Interviewer: The target is the DprA winged helix domain-containing protein from Enterobacterales: MFNEQGMTDVATAVLGFLHARKWTHIDDIARATGFSPARCQLILTQLELASLADNKDGQGMQFRRCTRRG

The starting nanobody, numbered sequentially along its chain, is: AVQLQASGGGFVQPGGSLRLSCAASGFTFSLSGMGWFRQAPGKEREFVSYISLVDDVTYYADSVKGRFTISRDNSKNTVYLQMNSLRAEDTATYYCAKIDYGEDIYYDEYYDYWGQGTQVTVSS

In silico complex, binder last:
Amino acid sequence: MFNEQGMTDVATAVLGFLHARKWTHIDDIARATGFSPARCQLILTQLELASLADNKDGQGMQFRRCTRRG
Amino acid sequence: AVQLQASGGGFVQPGGSLRLSCAASGFTFSLSGMGWFRQAPGKEREFVSYISLVDDVTYYADSVKGRFTISRDNSKNTVYLQMNSLRAEDTATYYCAKIDYGEDIYYDEYYDYWGQGTQVTVSS
Repeated sequence: MFNEQGMTDVATAVLGFLHARKWTHIDDIARATGFSPARCQLILTQLELASLADNKDGQGMQFRRCTRRG
Repeated sequence: AVQLQASGGGFVQPGGSLRLSCAASGFTFSLSGMGWFRQAPGKEREFVSYISLVDDVTYYADSVKGRFTISRDNSKNTVYLQMNSLRAEDTATYYCAKIDYGEDIYYDEYYDYWGQGTQVTVSS
């Protein structure tokens, strides 16, 4: 079950920076958003736990957007 | 609809200053990264500056560091570019843009909406 915190305006913005098929490195996400890498990791992990983002090989370094479950 | 209107260009002598403005509407401005690019005649569009959506983290092309300052005012939905110590090589049309993907802020292909541009001409 998703909560509203996982879909805050900030989380939605971070999700919007991700591609559906290409992996984006967390350093690029941090640079674009202005969050520290630690804050990006937290937000991206929350998106991963909500099944909105994928974590490449579980390494926490590259992320992409999951296909929406329709 | 997303709209970006750049303004504040003009004619200025070398060593002079200009302040460009880019008024934005149609999206949540405070949650968007914003960039400035420029294009001189016969040249490819090049990165000038970027400001992030949180903590106003700024980035600059090497050619403008120390001379240009990007800033934003979320209450006015406006991003600014303060250009000091202008040189002839700064002559270009300046464009503001809203970032699309976080893959790389330095390349125009990652920006999905663009302003019409404002002309800056630096000549003695």

Designer: All structures and outcomes here are computed predictions, and none has been measured in an experiment.

Interviewer: What does Tyr59Asp/Tyr106Pro do to the nanobody?

Designer: Predicted affinity falls, so the starting design remains our reference. Tyr59 in CDR2 and Tyr106 in CDR3 both rest against the target's Arg31, and without them the nanobody has no reliably predicted position on the target. Aromatic rings suit the long, flat-ended side chain of arginine, so losing them may be the cost, though neither substitution can be blamed individually.

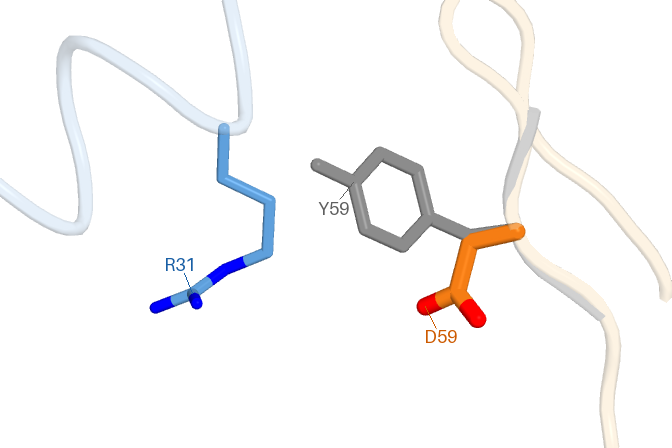
Tyr59Asp is laid onto the reference pose beside target Arg31, with the old side chain gray, the new one orange and the target blue. Only one of the repeated predictions is pictured each time, with dashes for its possible hydrogen bonds; the text counts only contacts that most of the models share.

Interviewer: How does Gly102Pro fare?

Designer: It ranks worse. Gly102, in CDR3, forms a backbone-to-backbone hydrogen bond with the target's Phe17, which lies in a helix. The proline design has no dependable pose. Proline adds bulk, restricts the backbone and lacks an amide hydrogen, any of which could hinder such a close approach.

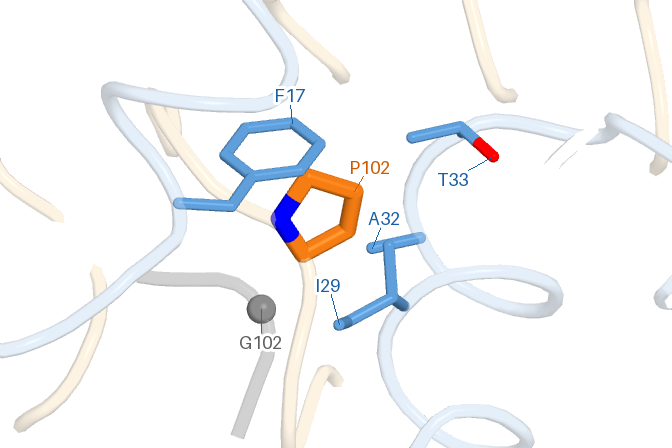
Gly102Pro is overlaid on the reference pose among target Phe17, Ile29, Ala32 and Thr33.

Interviewer: And Ile99Thr, in the same loop?

Designer: Predicted binding is weaker. Ile99 lies against the ring of target Phe17, while the threonine design cannot be placed with confidence. A smaller, more polar side chain is probably a poorer partner for that hydrophobic ring.

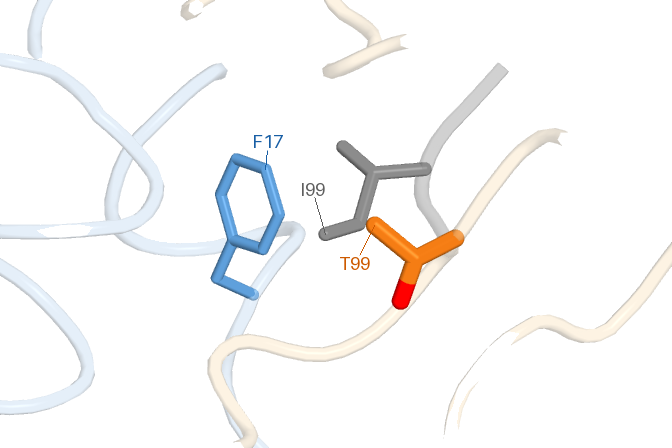
Ile99Thr is shown beside target Phe17.

Interviewer: What happens with Val54Tyr in CDR2?

Designer: It is predicted to be neutral, and valine stays. Val54 makes a backbone hydrogen bond with target Thr33 and touches Gly34 and Phe35 in the target loop that follows. Tyrosine keeps the bond and the Phe35 contact but leaves Gly34. The binder's Leu53 also loses its backbone bond to Thr33, and its Ile105 and Tyr106 come away from target Arg31. The contacts do not explain why these losses cost so little.

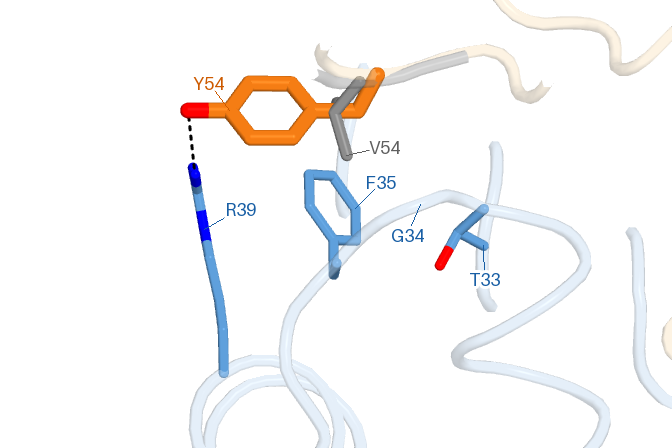
Val54Tyr appears with target Thr33, Gly34, Phe35 and Arg39.

Interviewer: What about Leu53Trp/Glu103Asp?

Designer: That design is inferior by the score. In the reference, Leu53 of CDR2 sits against target Phe17 and Thr33, while Glu103 of CDR3 only grazes the region around target Lys22 and Thr24. No trustworthy pose emerges for the pair. Tryptophan may be too large for the space, but its effect cannot be separated from that of shortening the acid.

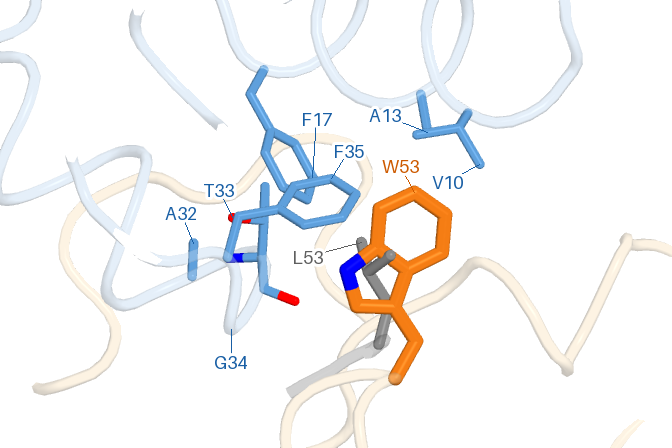
Leu53Trp is superimposed on the reference pose near target Ala13, Phe17, Thr33 and Phe35.

Interviewer: How does Ser52Thr/Leu53Phe compare?

Designer: Predicted affinity rises sharply, and this design becomes the reference. Ser52 only skims the target, whereas Thr52 settles against its Thr33 and Gly34. Phe53 keeps leucine's contacts with target Phe17 and Thr33, including the backbone bond, and also reaches Phe35. Nearby, the binder's Val54 gains packing against Thr33, while its Val57 leaves Gly34. An added methyl group and an aromatic ring plausibly fill this largely hydrophobic patch better, though the credit belongs to the pair.

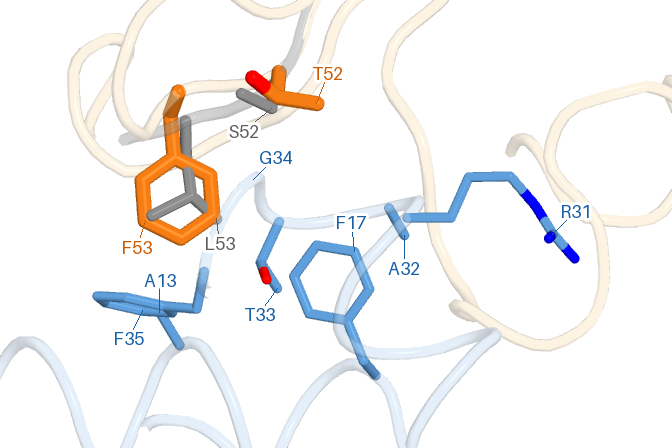
Ser52Thr/Leu53Phe is shown with target residues including Phe17, Thr33, Gly34 and Phe35.

Interviewer: From there, what does Tyr50Arg/Tyr59Ser do?

Designer: It ranks far worse. In CDR2, Tyr50 leans on target Ala32 and hydrogen bonds to its backbone, and Tyr59 lies against target Arg31. With both replaced, the binding geometry is uncertain. The pair removes two rings from this target helix and may bring a positive charge near Arg31, and either could contribute.

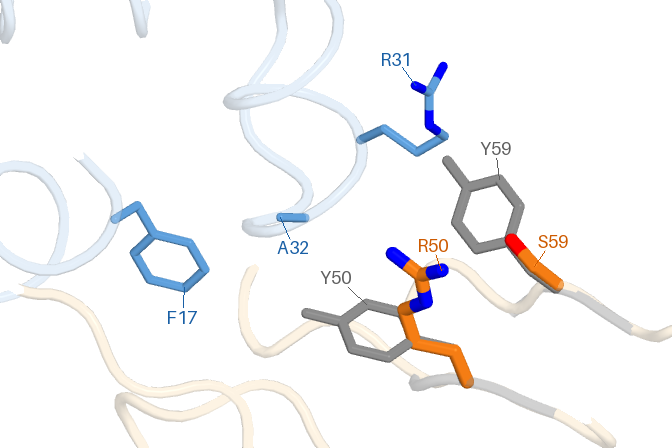
Tyr50Arg/Tyr59Ser is laid onto the reference pose with target Phe17, Arg31 and Ala32.

Interviewer: What is the effect of Glu103Thr?

Designer: It is predicted to be deleterious, so glutamate stays. In this reference, Glu103 hydrogen bonds to target His19 and lies along target Lys22, forming a salt bridge. Threonine trades these for packing against target Thr24, and the binder's Tyr101 shifts from target Leu18 to Phe17. The short, uncharged side chain apparently cannot make up for the polar contacts lost here.

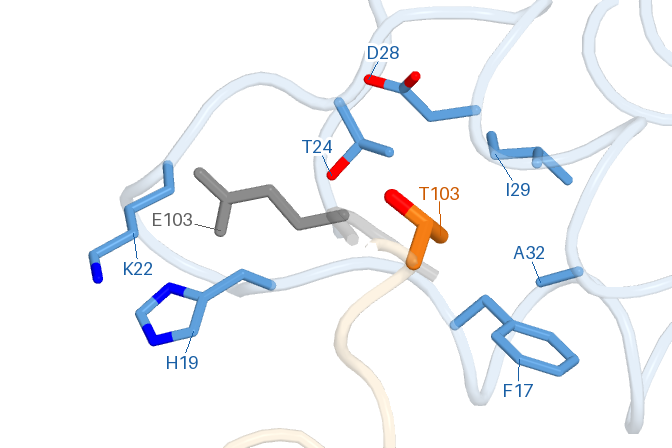
Glu103Thr is drawn with target residues including Phe17, His19, Lys22 and Thr24.

Interviewer: And Tyr107Ser, further along CDR3?

Designer: Predicted binding is stronger, and Ser107 joins Thr52 and Phe53 in the reference. Neither tyrosine nor serine makes a consistent contact with the target, so the contacts do not explain the gain. An indirect effect on the shape of CDR3 is possible.

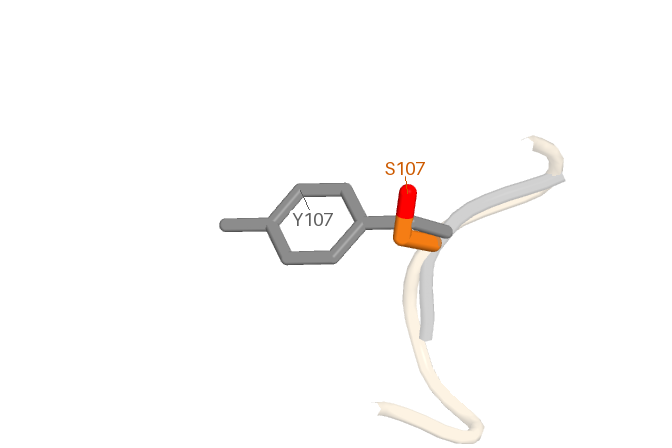
Tyr107Ser is shown with no target residue near enough to draw.

Interviewer: How does Tyr101Phe rank?

Designer: About the same, so the reference keeps tyrosine. Either ring at this CDR3 position rests on the target's loop residues Leu18 and His19. That suggests the ring does the work and the hydroxyl adds little.

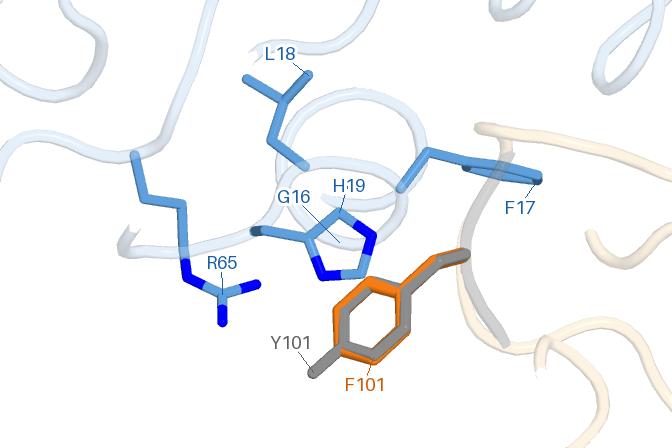
Tyr101Phe appears with target Gly16, Phe17, Leu18, His19 and Arg65.

Interviewer: What comes of Val54Ser/Asp100Glu?

Designer: Predicted affinity falls. Ser54 retains valine's backbone bond to target Thr33 and its contacts with Gly34 and Phe35, but no longer packs against Thr33. The binder's Phe53 also loses its backbone bond to that residue. In CDR3, either acid at position 100 only brushes target Gly16 and Phe17. The visible losses are in CDR2, although this design alone cannot assign the cause.

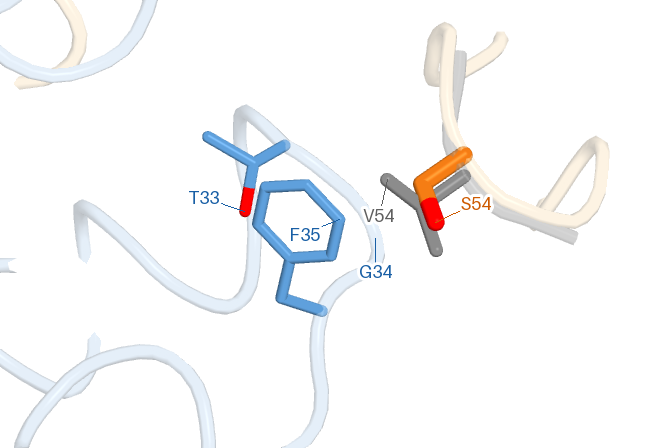
Val54Ser is shown against target Thr33, Gly34 and Phe35.

Interviewer: And Asp100Glu by itself?

Designer: Predicted binding is essentially unchanged, and aspartate stays. The longer acid remains at the fringe of target Gly16 and Phe17. This points to Val54Ser as the likely liability in the previous pair, perhaps because serine offers less nonpolar surface than either valine or tyrosine.

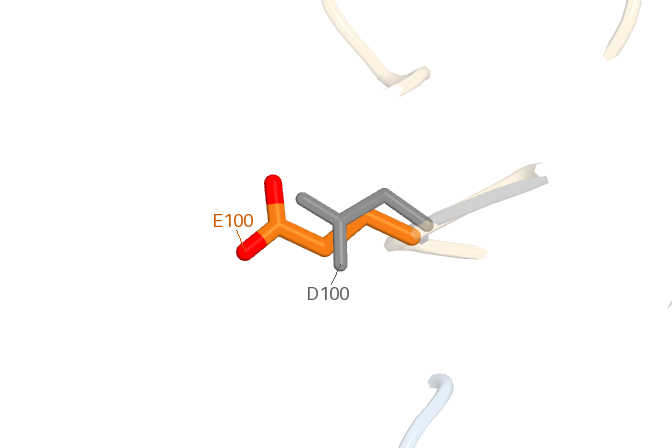
Asp100Glu is shown without target residues, none being close enough to draw.

Interviewer: What does Gly102Glu do?

Designer: Predicted binding is much weaker. Where glycine bonds to the backbone of target Phe17, the glutamate design yields no reliable arrangement. Unlike proline, glutamate has an amide hydrogen, so the shared problem is more likely a lack of room for a side chain. Burying a charge could add to it.

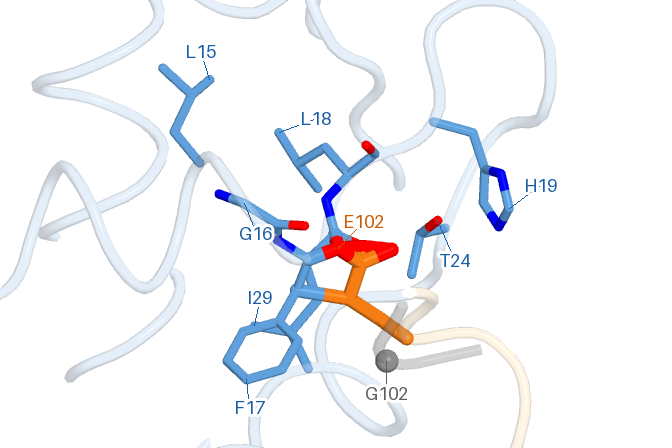
Gly102Glu is drawn among target residues including Phe17, His19, Thr24 and Ile29.

Interviewer: How about Thr52Ile, back in CDR2?

Designer: It is far inferior by the score. Thr52 fits against target Thr33 and Gly34, where the helix gives way to a loop, and the isoleucine design has no convincing placement. Both side chains branch near the backbone, but isoleucine is larger and has no hydroxyl. The site may be too tight for it, or may favor some polarity.

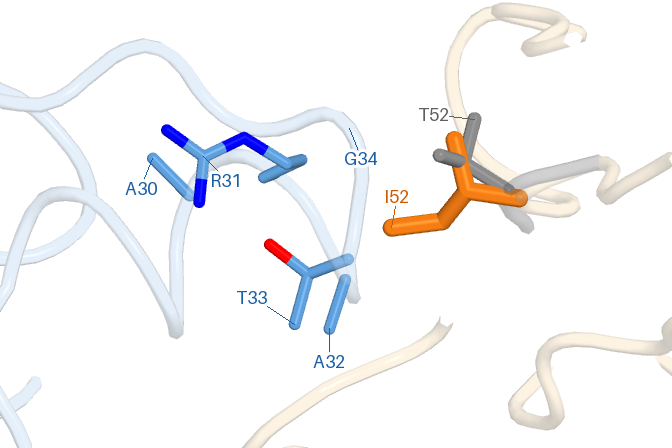
Thr52Ile is overlaid on the reference pose beside target Ala30 through Gly34.

Interviewer: What does Glu103Thr do now that the reference carries Ser107?

Designer: This time it ranks better, and Thr103 is carried forward. In the Ser107 background, Glu103 only grazes target Lys22, Thr24 and Asp28, so it has no salt bridge to give up. Threonine hydrogen bonds to Thr24, and the binder's Glu109 gains a salt bridge with Lys22. The same substitution thus has opposite outcomes in two backgrounds, probably because both what it removes and what it adds differ.

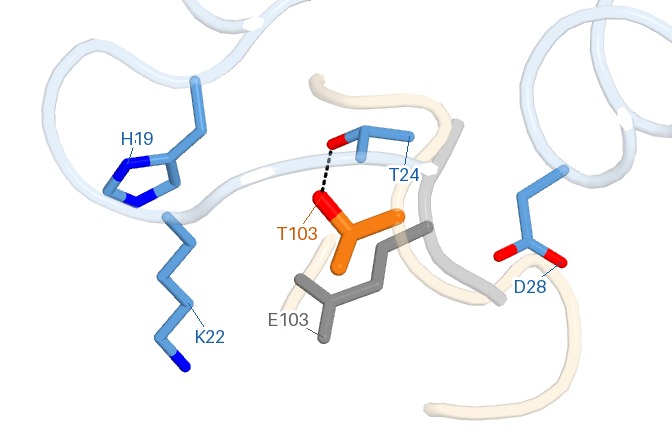
Glu103Thr is shown with target His19, Lys22, Thr24 and Asp28.

Interviewer: What follows from Glu109Asp?

Designer: Predicted affinity holds level, and glutamate stays. The shorter acid at this CDR3 position loses the salt bridge to target Lys22 and makes no other lasting contact. That bridge therefore seems to contribute little, as is common for charge pairs exposed to water.

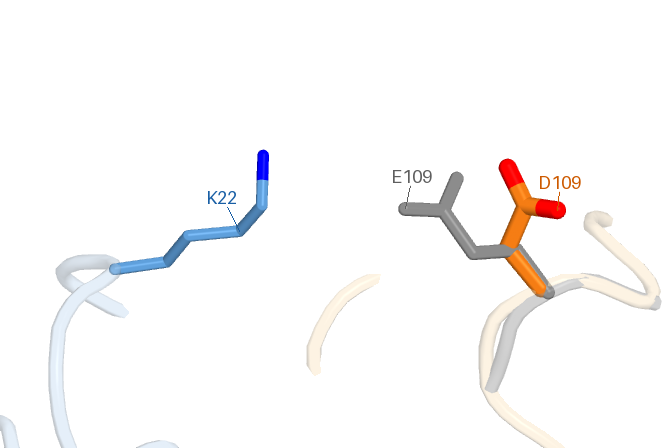
Glu109Asp appears beside target Lys22.

Interviewer: And Gly102Leu?

Designer: It is predicted to be strongly deleterious. Leucine keeps the backbone bond to target Phe17 and adds packing against Phe17, Ile29, Ala32 and Thr33, while Leu31 in the binder's CDR1 gains a contact with target Ala13. However, the binder's Phe53, Ile99 and Tyr101 all lose their packing against Phe17. Leucine seems to make room by displacing its neighbors, so its own new contacts are a poor guide to the whole interface.

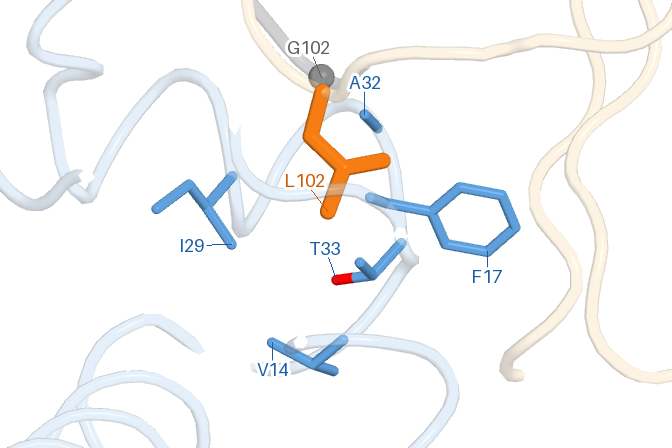
Gly102Leu is drawn among target Val14, Phe17, Ile29, Ala32 and Thr33.

Interviewer: How does Val54Ile/Glu109Ser fare?

Designer: Predicted affinity drops steeply. Ile54 keeps all of valine's contacts, and Ser109 loses the salt bridge to target Lys22. Elsewhere in the binder, Phe53 leaves target Phe35 and Tyr101 leaves target Phe17 and Leu18, while Thr103 gains packing against target Phe17, Thr24 and Asp28. Since Glu109Asp loses the same bridge without penalty, the disturbed aromatic packing is the likelier explanation. Which substitution causes it is unresolved.

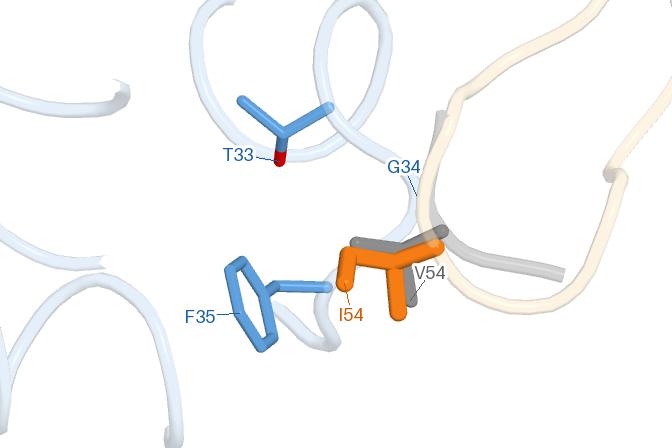
Val54Ile is shown against target Thr33, Gly34 and Phe35.

Interviewer: What about Gly102Lys?

Designer: That design ranks far worse. Lysine loses glycine's backbone bond and makes only glancing contact with target Phe17 and Ala32. In the binder, Phe53, Ile99 and Tyr101 lose contact with target Phe35, Phe17 and Leu18 respectively. Tyr101 picks up target Gly16, and Thr103 picks up target Asp28 and Ile29, evidently without compensating. Cyclic, acidic, hydrophobic and basic replacements all rank below glycine, which suggests that space is the constraint.

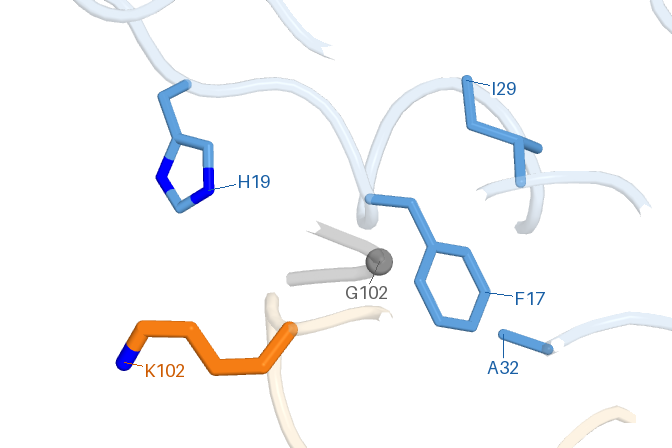
Gly102Lys appears with target Phe17, His19, Ile29 and Ala32.

Interviewer: Which design is best overall?

Designer: The one carrying Ser52Thr/Leu53Phe/Glu103Thr/Tyr107Ser. It ranks far better than the start, and its interface is predicted with confidence. Its sequence is: AVQLQASGGGFVQPGGSLRLSCAASGFTFSLSGMGWFRQAPGKEREFVSYITFVDDVTYYADSVKGRFTISRDNSKNTVYLQMNSLRAEDTATYYCAKIDYGTDIYSDEYYDYWGQGTQVTVSS

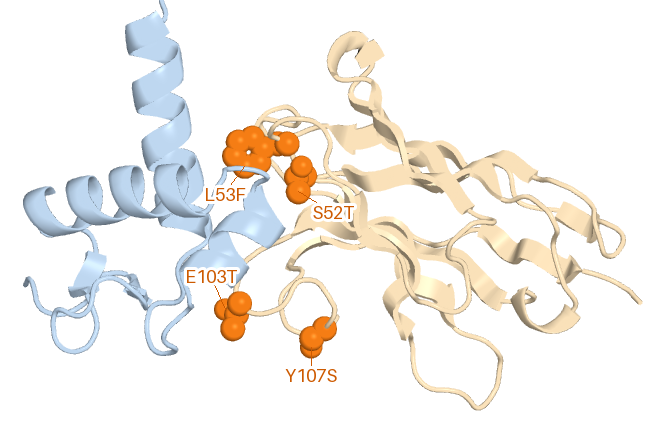
The whole final complex is shown with the target pale blue, the binder pale orange and the side chains that differ from the start as orange spheres.

Interviewer: So what does this target want from a binder?

Designer: The predictions favor hydrophobic packing around the target's Phe17, supplied by the binder's Phe53, Ile99 and an aromatic ring at 101, with Gly102 letting the two backbones meet. At target Thr33, Gly34 and Phe35, they favor the binder's compact Thr52 paired with Phe53, plus Val54, where tyrosine is tolerated in the starting background. Binder positions 53 and 54 also provide backbone hydrogen bonds. The binder's Tyr50, Tyr59, Ile105 and Tyr106 cover target Arg31 and Ala32, although the evidence for those tyrosines comes only from paired substitutions.

At the edge of the interface, the predictions favor serine at binder position 107 and, with it present, a threonine at 103 that hydrogen bonds to target Thr24. Either acid serves at binder positions 100 and 109. They disfavor replacing Gly102, putting isoleucine at 52, making 99 or probably 54 small and polar, and stripping away the tyrosines that face target Arg31 and Ala32. They also argue against new contacts that come at the expense of the packing around target Phe17 and Phe35.